Q: The target is a YhcH/YjgK/YiaL family protein from Candidatus Colimorpha enterica, possibly one domain of it. The binder is a 91-residue helical minibinder. Here are the two sequences.

Target: MINDRISNSGKYNAVNADFAKVFAFLAGIDGSTALGRYDISDTAYVNVAEGDTVPRSEGRFEAHDIYADIQYMICGREVIDVCDAEGLCVTVDNPAGDIKFLAEPADYAQAYLGEGWFAVLFPGEAHRPMTAPDGIPMHVKKAVAKIKIN

Starting binder: SKTIREKADIFKSKSREERVQMIKAVRPELTDAELEASVDEADKAIEAIAKQPKDVDENGDAALAFMSSKTKEAAFLISDAVKKYLELENQ

A model of the two together, with the target as the first chain:
Amino acid sequence: MINDRISNSGKYNAVNADFAKVFAFLAGIDGSTALGRYDISDTAYVNVAEGDTVPRSEGRFEAHDIYADIQYMICGREVIDVCDAEGLCVTVDNPAGDIKFLAEPADYAQAYLGEGWFAVLFPGEAHRPMTAPDGIPMHVKKAVAKIKIN
Amino acid sequence: SKTIREKADIFKSKSREERVQMIKAVRPELTDAELEASVDEADKAIEAIAKQPKDVDENGDAALAFMSSKTKEAAFLISDAVKKYLELENQ
Repeated sequence: MINDRISNSGKYNAVNADFAKVFAFLAGIDGSTALGRYDISDTAYVNVAEGDTVPRSEGRFEAHDIYADIQYMICGREVIDVCDAEGLCVTVDNPAGDIKFLAEPADYAQAYLGEGWFAVLFPGEAHRPMTAPDGIPMHVKKAVAKIKIN
Repeated sequence: SKTIREKADIFKSKSREERVQMIKAVRPELTDAELEASVDEADKAIEAIAKQPKDVDENGDAALAFMSSKTKEAAFLISDAVKKYLELENQ
């Protein structure tokens, strides 16, 4: 897992060719950017959307097998809880959607996303996004990039 | 194949009793109370998709990205239930 500011994204461009392209796109968007899907390459795309953060108890851990996530905060704040997916019980498995949901882990790390911050979540990293940092829901605008790794 | 928005529309078109049986067909191990709770959470997913205009979120993918993970889990349960329902109807 990576958690850093968009101004520091150049450190991670060598992960693969799509990372540099996605980071360049994310650095160029703001609160006026239209909601919807943006195709970056044949193997990478970005969804720009809005939603409300939730108390941690209303979240679920999820993981992906094919795509890595770059989750980027445009407006607002969230916490993303992160752990290894290995050894967790799968509660729902949807291979067509490249998503599985997982039972509560014993321990997890936290990635804090303020405006202009991102987290990279690789395949096999289970994550619970959209947690309100203070437990009080707030409206956010964010981008979720998908980059094919496998 | 059908988008999550299309599947949500099909599921929404069924009576509550039919929606319970559709989920039971893919999750036969669930109790009656768990089935009812799953339909309640599925209704939240349908409402979240419906709040996004089709011309902004044509397939429902952006709505999925920003649901709570609990509600998103129920959206994928709808997807499985509708897929099963359509397979059985085609026989």

How does the starting design sit?

A: Mostly along its helix 5, against target strands and nearby loops. Binder Lys72 forms a salt bridge with target Glu62, and binder Glu73 forms one with target Arg60. Binder Phe76 packs on target Asn94, Ile99 and Phe101, while binder Asp80 hydrogen-bonds to target Asn94. On helix 4, binder Phe66 lies against target Ala49, Glu50, Met130 and Lys142. The structures and the direction of every binding change here are computed predictions, unconfirmed by measurement.

Q: Take Gln52Trp first. Gln52 is in a binder loop, with only slight contact to target Leu35. What's the effect on predicted binding?

A: Neutral. Trp52 packs on target Leu35 and Ala49, but the added contact brings no predicted gain, perhaps because this spot is marginal to the interface. The starting design remains the best design so far.

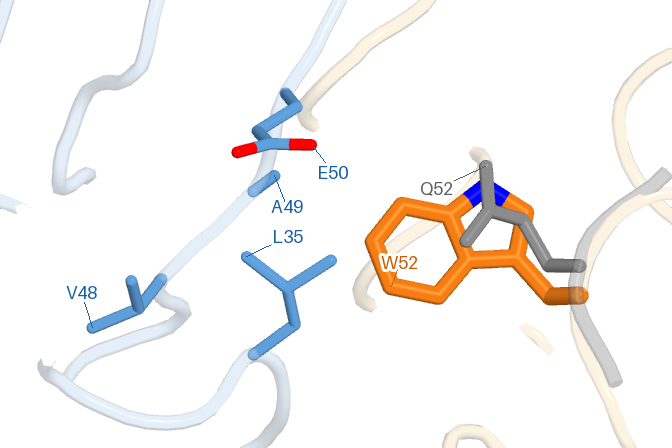
Gln52Trp, with the old side chain in gray, the new one in orange and target residues Leu35, Val48, Ala49 and Glu50 in blue. Throughout, dashed lines are the polar contacts of just the one model drawn; the text counts only contacts that most of the models share.

Q: Next is Phe66Gly, on helix 4, which removes the ring packed on target Ala49, Glu50, Met130 and Lys142. True or false: this variant is predicted to bind less tightly than the best design so far?

A: False; it is predicted to bind more tightly, and the change is carried forward. Gly66 keeps only light contact with that patch. Binder Asp61 now packs on target Ile99, but also sits near the like charges of target Glu62 and Asp69. The contacts don't explain the gain; one possibility is that a bulky ring suits this partly charged patch poorly.

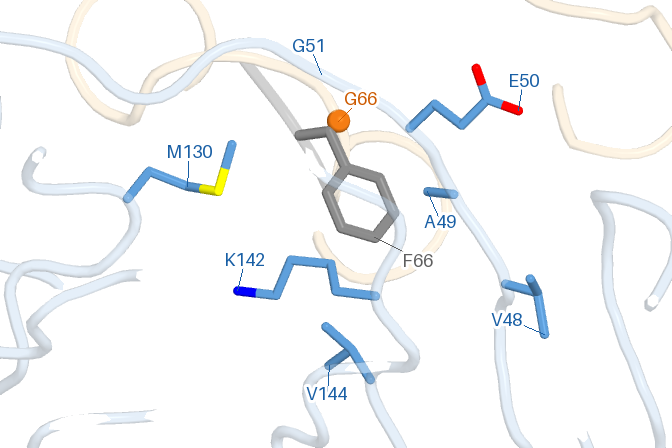
Phe66Gly beside target residues Val48, Ala49, Glu50, Gly51, Met130, Lys142 and Val144.

Q: Now two changes together on helix 5: Phe76Pro and Leu77Ala. Phe76 packs on target Asn94, Ile99 and Phe101; Leu77 only grazes target Val92. Would predicted binding get stronger?

A: No, it would weaken instead, and by a large margin. The variant has no reliably predicted placement, so its new contacts can't be read. Proline tends to disrupt helices, which may be the problem, though the pair doesn't separate the two effects. Neither change is kept.

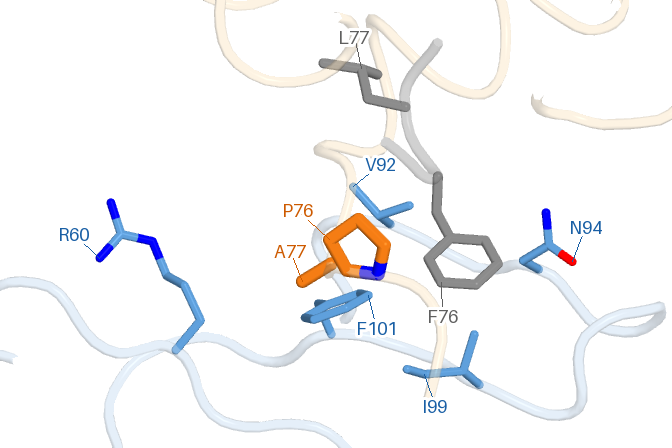
Phe76Pro and Leu77Ala, laid onto the earlier design's pose, near target residues Arg60, Val92, Asn94, Ile99 and Phe101.

Q: What about Ala62Glu with Phe76Ile? Ala62, on helix 4, packs on target Tyr45, Asn47 and Lys146, and its backbone hydrogen-bonds to target Asn47. Phe76 has the contacts just described. Is this variant predicted to strengthen or weaken binding?

A: Predicted to weaken it, so both changes are dropped. Glu62 has only loose contact with target Gly36, Arg37 and Asn47, and Ile76 no longer reaches target Ile99. Ile76 offers a smaller, non-aromatic surface, which may contribute, but the two effects can't be separated.

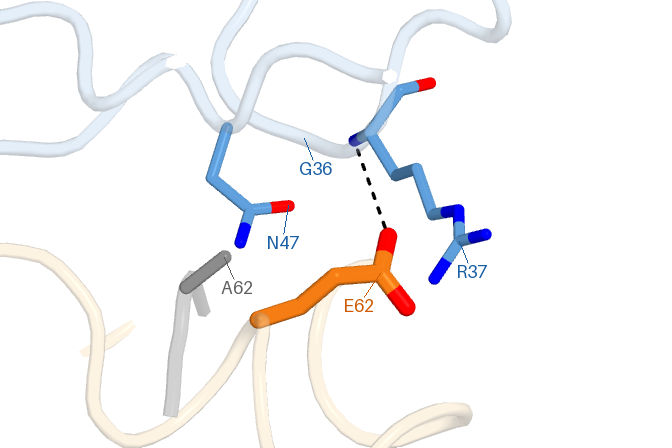
Ala62Glu, with the old binder laid onto the new pose, near target residues Gly36, Arg37 and Asn47.

Q: Another pair on helix 5: Phe76Tyr and Asp80Asn. Phe76 packs as before, and Asp80 now lies only loosely against target Val92, Asp93 and Asn94. What's the effect on predicted binding?

A: Positive, and strongly so; both changes are carried forward. Tyr76 keeps all three of Phe76's contacts. Asn80 hydrogen-bonds to target Asn94 and to the backbone of target Asp93. Losing a negative charge beside target Asp93 plausibly helps, though this variant alone can't assign the credit.

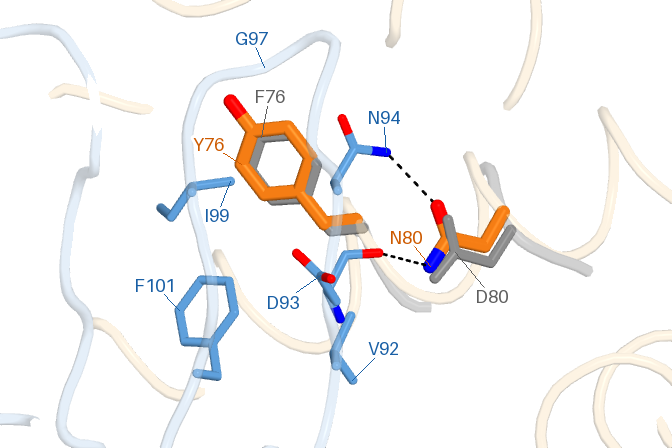
Phe76Tyr and Asp80Asn near target residues Val92, Asp93, Asn94, Gly97, Ile99 and Phe101.

Q: Then Lys72Phe, on helix 5. Lys72 has its salt bridge with target Glu62 and packs on target Phe101. True or false: the variant is predicted to bind less tightly than the best design so far?

A: True, it is predicted to bind far less tightly, so Lys72 stays. Phe72 packs on target Glu62, Ile99 and Phe101, yet it has no charge to pair with Glu62, which likely outweighs the extra packing. Binder Ser69 also loses its hydrogen bond to Glu62.

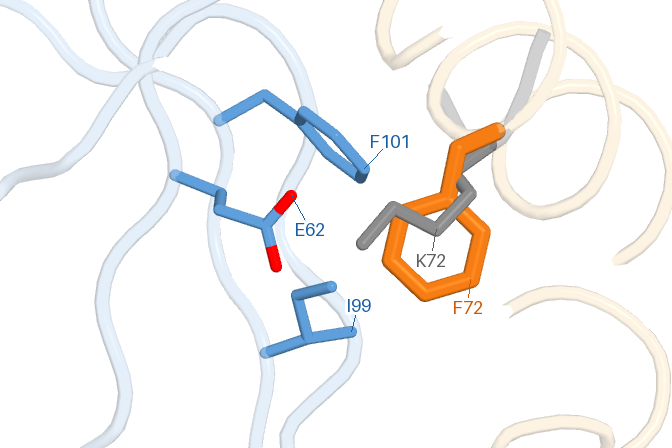
Lys72Phe near target residues Glu62, Ile99 and Phe101.

Q: If the binder carried Tyr76Pro, replacing the helix 5 ring that packs on target Asn94, Ile99 and Phe101, would predicted binding get stronger?

A: No, it would weaken instead, again by a lot. Pro76 touches only target Asn94, and the whole predicted pose shifts. The lost ring and proline's poor fit within a helix are both likely reasons. Tyr76 stays.

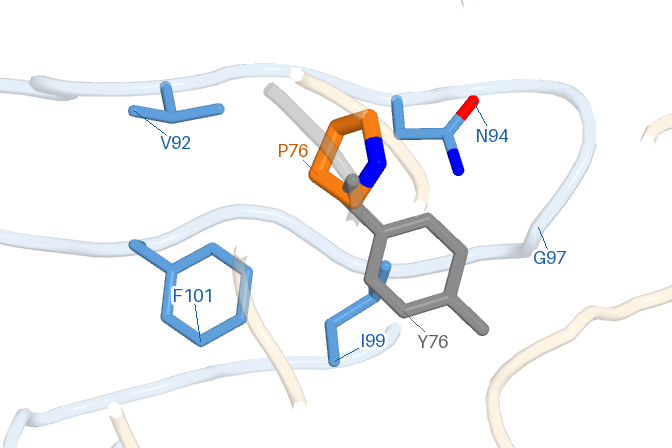
Tyr76Pro near target residues Val92, Asn94, Gly97, Ile99 and Phe101.

Q: Ser69Gly comes next, near the start of helix 5. Ser69 packs on target Arg60 and hydrogen-bonds to its backbone and to target Glu62. Is the change predicted to strengthen or weaken binding?

A: Predicted to strengthen it, so Gly69 is carried forward. Gly69 itself makes only faint contact and gives up those hydrogen bonds. Elsewhere, binder Asp61 gains a salt bridge with target Arg37, and binder Lys70 gains a backbone-to-backbone hydrogen bond with target Glu58. These may compensate, but the contacts don't settle why the balance is favorable.

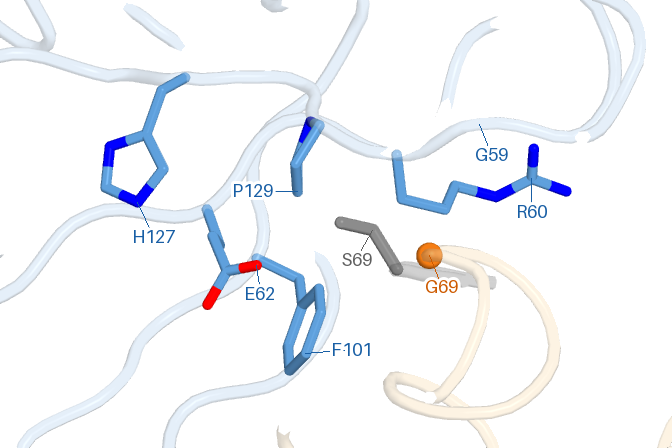
Ser69Gly near target residues Gly59, Arg60, Glu62, Phe101, His127 and Pro129.

Q: Consider Glu73Asn, on helix 5. Glu73 pairs with target Arg60, hydrogen-bonds to target Thr91, and packs on target Arg60, Val92 and Phe101. What's the effect on predicted binding?

A: Negative. Asn73 packs only on target Phe101. It is neutral, so it can't replace the salt bridge with Arg60, which probably accounts for much of the loss. Glu73 stays.

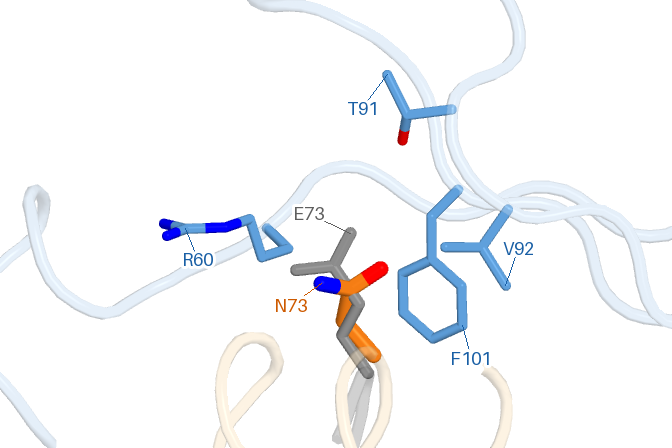
Glu73Asn near target residues Arg60, Thr91, Val92 and Phe101.

Q: Back on helix 4, Ala65Leu enlarges a residue that packs on target Val144. True or false: this variant is predicted to bind less tightly than the best design so far?

A: False; it is predicted to bind more tightly, and Leu65 is carried forward. It packs on target Asn47, Ala49 and Val144, so the larger nonpolar side chain probably covers more of the surface. That appears to outweigh the loss of binder Asp61's salt bridge with target Arg37.

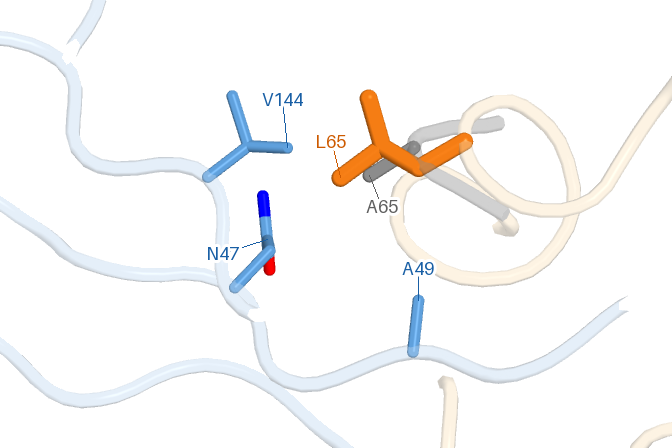
Ala65Leu near target residues Asn47, Ala49 and Val144.

Q: If the binder carried Lys70Arg, would predicted binding get stronger? Lys70, on helix 5, packs on target Arg60 and shares a backbone hydrogen bond with target Glu58.

A: No, it would stay about the same. Arg70 keeps both contacts and adds packing on Glu58, but its positive charge still lies near that of Arg60, which may offset the benefit. Lys70 stays.

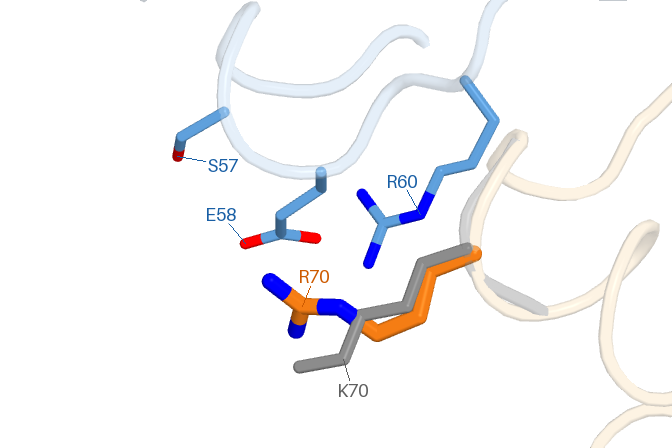
Lys70Arg near target residues Ser57, Glu58 and Arg60.

Q: And Lys70Arg together with Tyr76Phe? Lys70 touches target Glu58 and Arg60; Tyr76 packs on target Asn94, Ile99 and Phe101. Is the pair predicted to strengthen or weaken binding?

A: Neither; predicted binding stays about the same, and the best design so far is unchanged. Phe76 makes the same three contacts as Tyr76. Since Lys70Arg alone is also neutral, the tyrosine hydroxyl seems to matter little here. That hints that Asn80 brought most of the earlier gain from the Phe76Tyr and Asp80Asn pair.

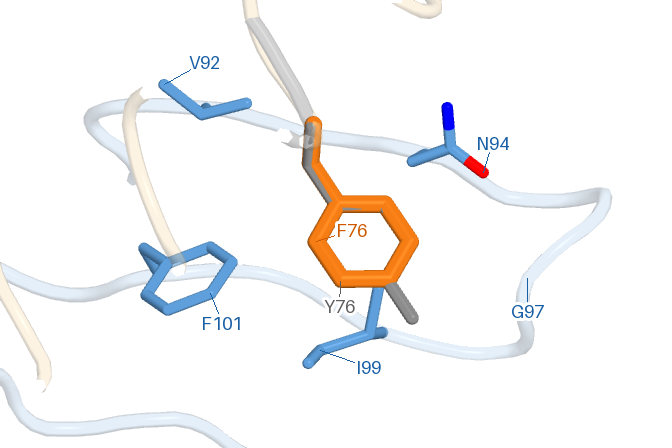
Tyr76Phe near target residues Val92, Asn94, Gly97, Ile99 and Phe101.

Q: Suppose that same ring gives way to a polar chain, Tyr76Gln. What's the effect on predicted binding?

A: Negative. Gln76 hydrogen-bonds to target Asn94 and packs on target Val92, Asn94 and Phe101, but loses Ile99. Binder Ser79 and Asn80 also lose their hydrogen bonds to Asn94. A polar chain is probably a weaker match than a ring for this largely nonpolar surface. Tyr76 stays.

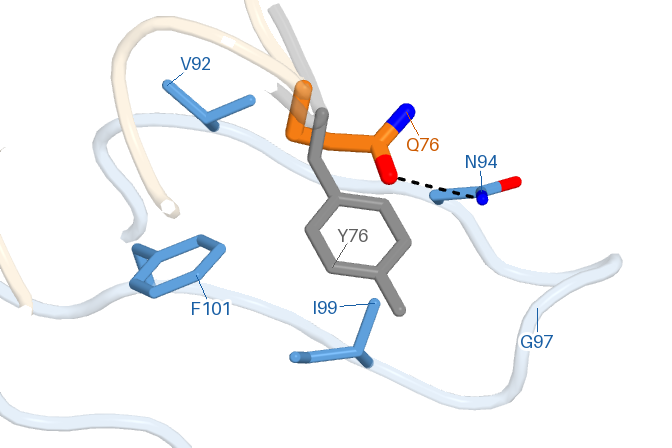
Tyr76Gln near target residues Val92, Asn94, Gly97, Ile99 and Phe101.

Q: Ser68Tyr puts a large ring in the loop before helix 5, where Ser68 packs on target Val54. True or false: it is predicted to bind less tightly than the best design so far?

A: True, it is predicted to bind less tightly. Tyr68 leaves Val54 and packs on target Met130 and Lys142. Meanwhile binder Val56 loses target Leu35, Leu65 loses target Val144, and Lys70 loses its backbone hydrogen bond with target Glu58. The bulkier side chain may disturb these neighbors. Ser68 stays.

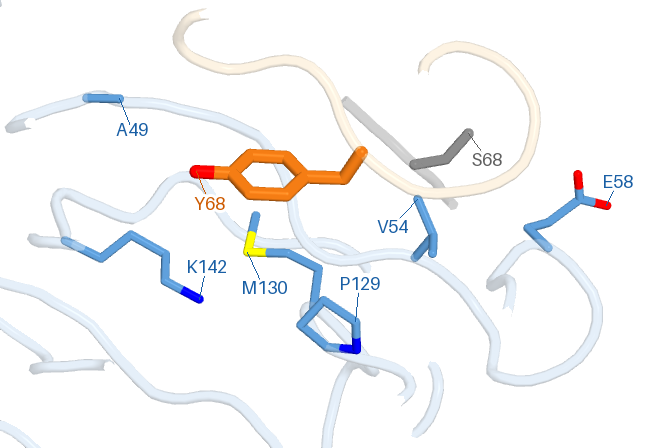
Ser68Tyr near target residues Ala49, Val54, Glu58, Pro129, Met130 and Lys142.

Q: If the binder carried Gly66Ala and Glu73Asp together, would predicted binding get stronger? Gly66 lightly touches target Glu50, Gly51, Asp52 and Met130; Glu73 holds target Arg60 and Thr91 and packs on Val92 and Phe101.

A: No, it would weaken instead, by a large margin. No dependable placement is predicted, so the new contacts are unknown. Asp73 keeps the charge on a shorter side chain, which may not reach Arg60 as well, but Ala66 could also contribute. Neither change is kept.

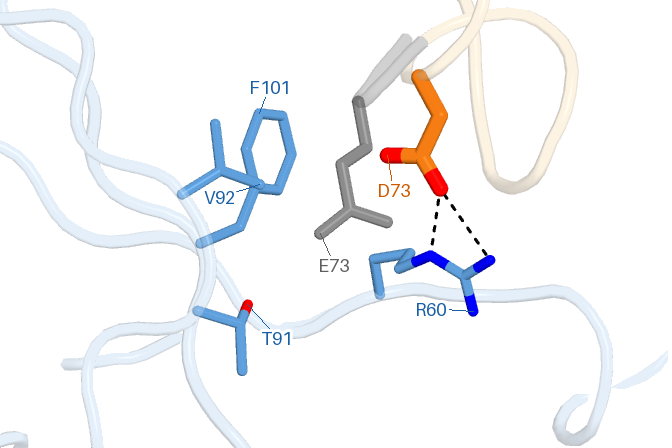
Glu73Asp near target residues Arg60, Thr91, Val92 and Phe101.

Q: And Glu73Trp, which trades that same charged residue for a large aromatic one? Is it predicted to strengthen or weaken binding?

A: Predicted to weaken it, strongly. Trp73 still hydrogen-bonds to target Thr91 and packs on target Val92 and Phe101, but the salt bridge with Arg60 is gone. Losing that charge pairing is the likeliest reason. Glu73 stays.

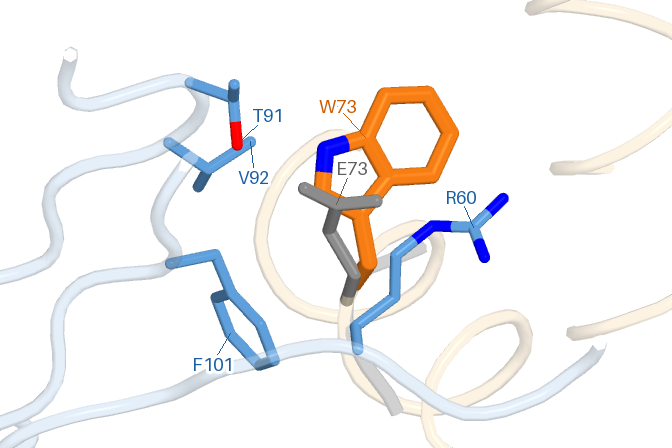
Glu73Trp near target residues Arg60, Thr91, Val92 and Phe101.

Q: Which design ends up as the best overall?

A: The one carrying Ala65Leu, Phe66Gly, Ser69Gly, Phe76Tyr and Asp80Asn. It is predicted to bind far more tightly than the starting design.

Final binder: SKTIREKADIFKSKSREERVQMIKAVRPELTDAELEASVDEADKAIEAIAKQPKDVDENGDAALLGMSGKTKEAAYLISNAVKKYLELENQ

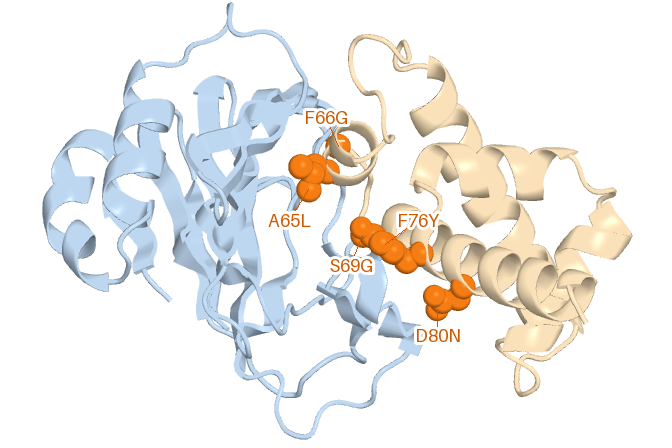
The whole final complex, with the target in pale blue, the binder in pale orange and the side chains that differ from the start as orange spheres.

Q: So what does this target want from a binder?

A: The predictions favor a helix 5 that matches charge with charge and ring with nonpolar surface. Position 72 needs a positive side chain for target Glu62; phenylalanine there is costly. Position 73 favors glutamate for target Arg60 and Thr91: asparagine and tryptophan both weaken predicted binding, and aspartate does poorly in a pair that leaves its own share unclear. Position 76 wants an aromatic ring against target Ile99 and Phe101. Tyrosine and phenylalanine look interchangeable, while glutamine and proline are to be avoided, and isoleucine is doubtful, having been tried only alongside another change. At position 80, asparagine looks better than aspartate beside target Asp93 and Asn94, though that rests partly on inference.

On helix 4, leucine at position 65 suits target Ala49 and Val144. Glycine is favored over phenylalanine at 66 and over serine at 69, for reasons the contacts leave open. Position 68 favors a small serine over tyrosine. Positions 52 and 70 are tolerant: glutamine or tryptophan at the first and lysine or arginine at the second give about the same predicted binding. The broader lesson is to keep the charge pairs and the ring at 76, and not to assume that a bigger side chain or more contact means tighter binding.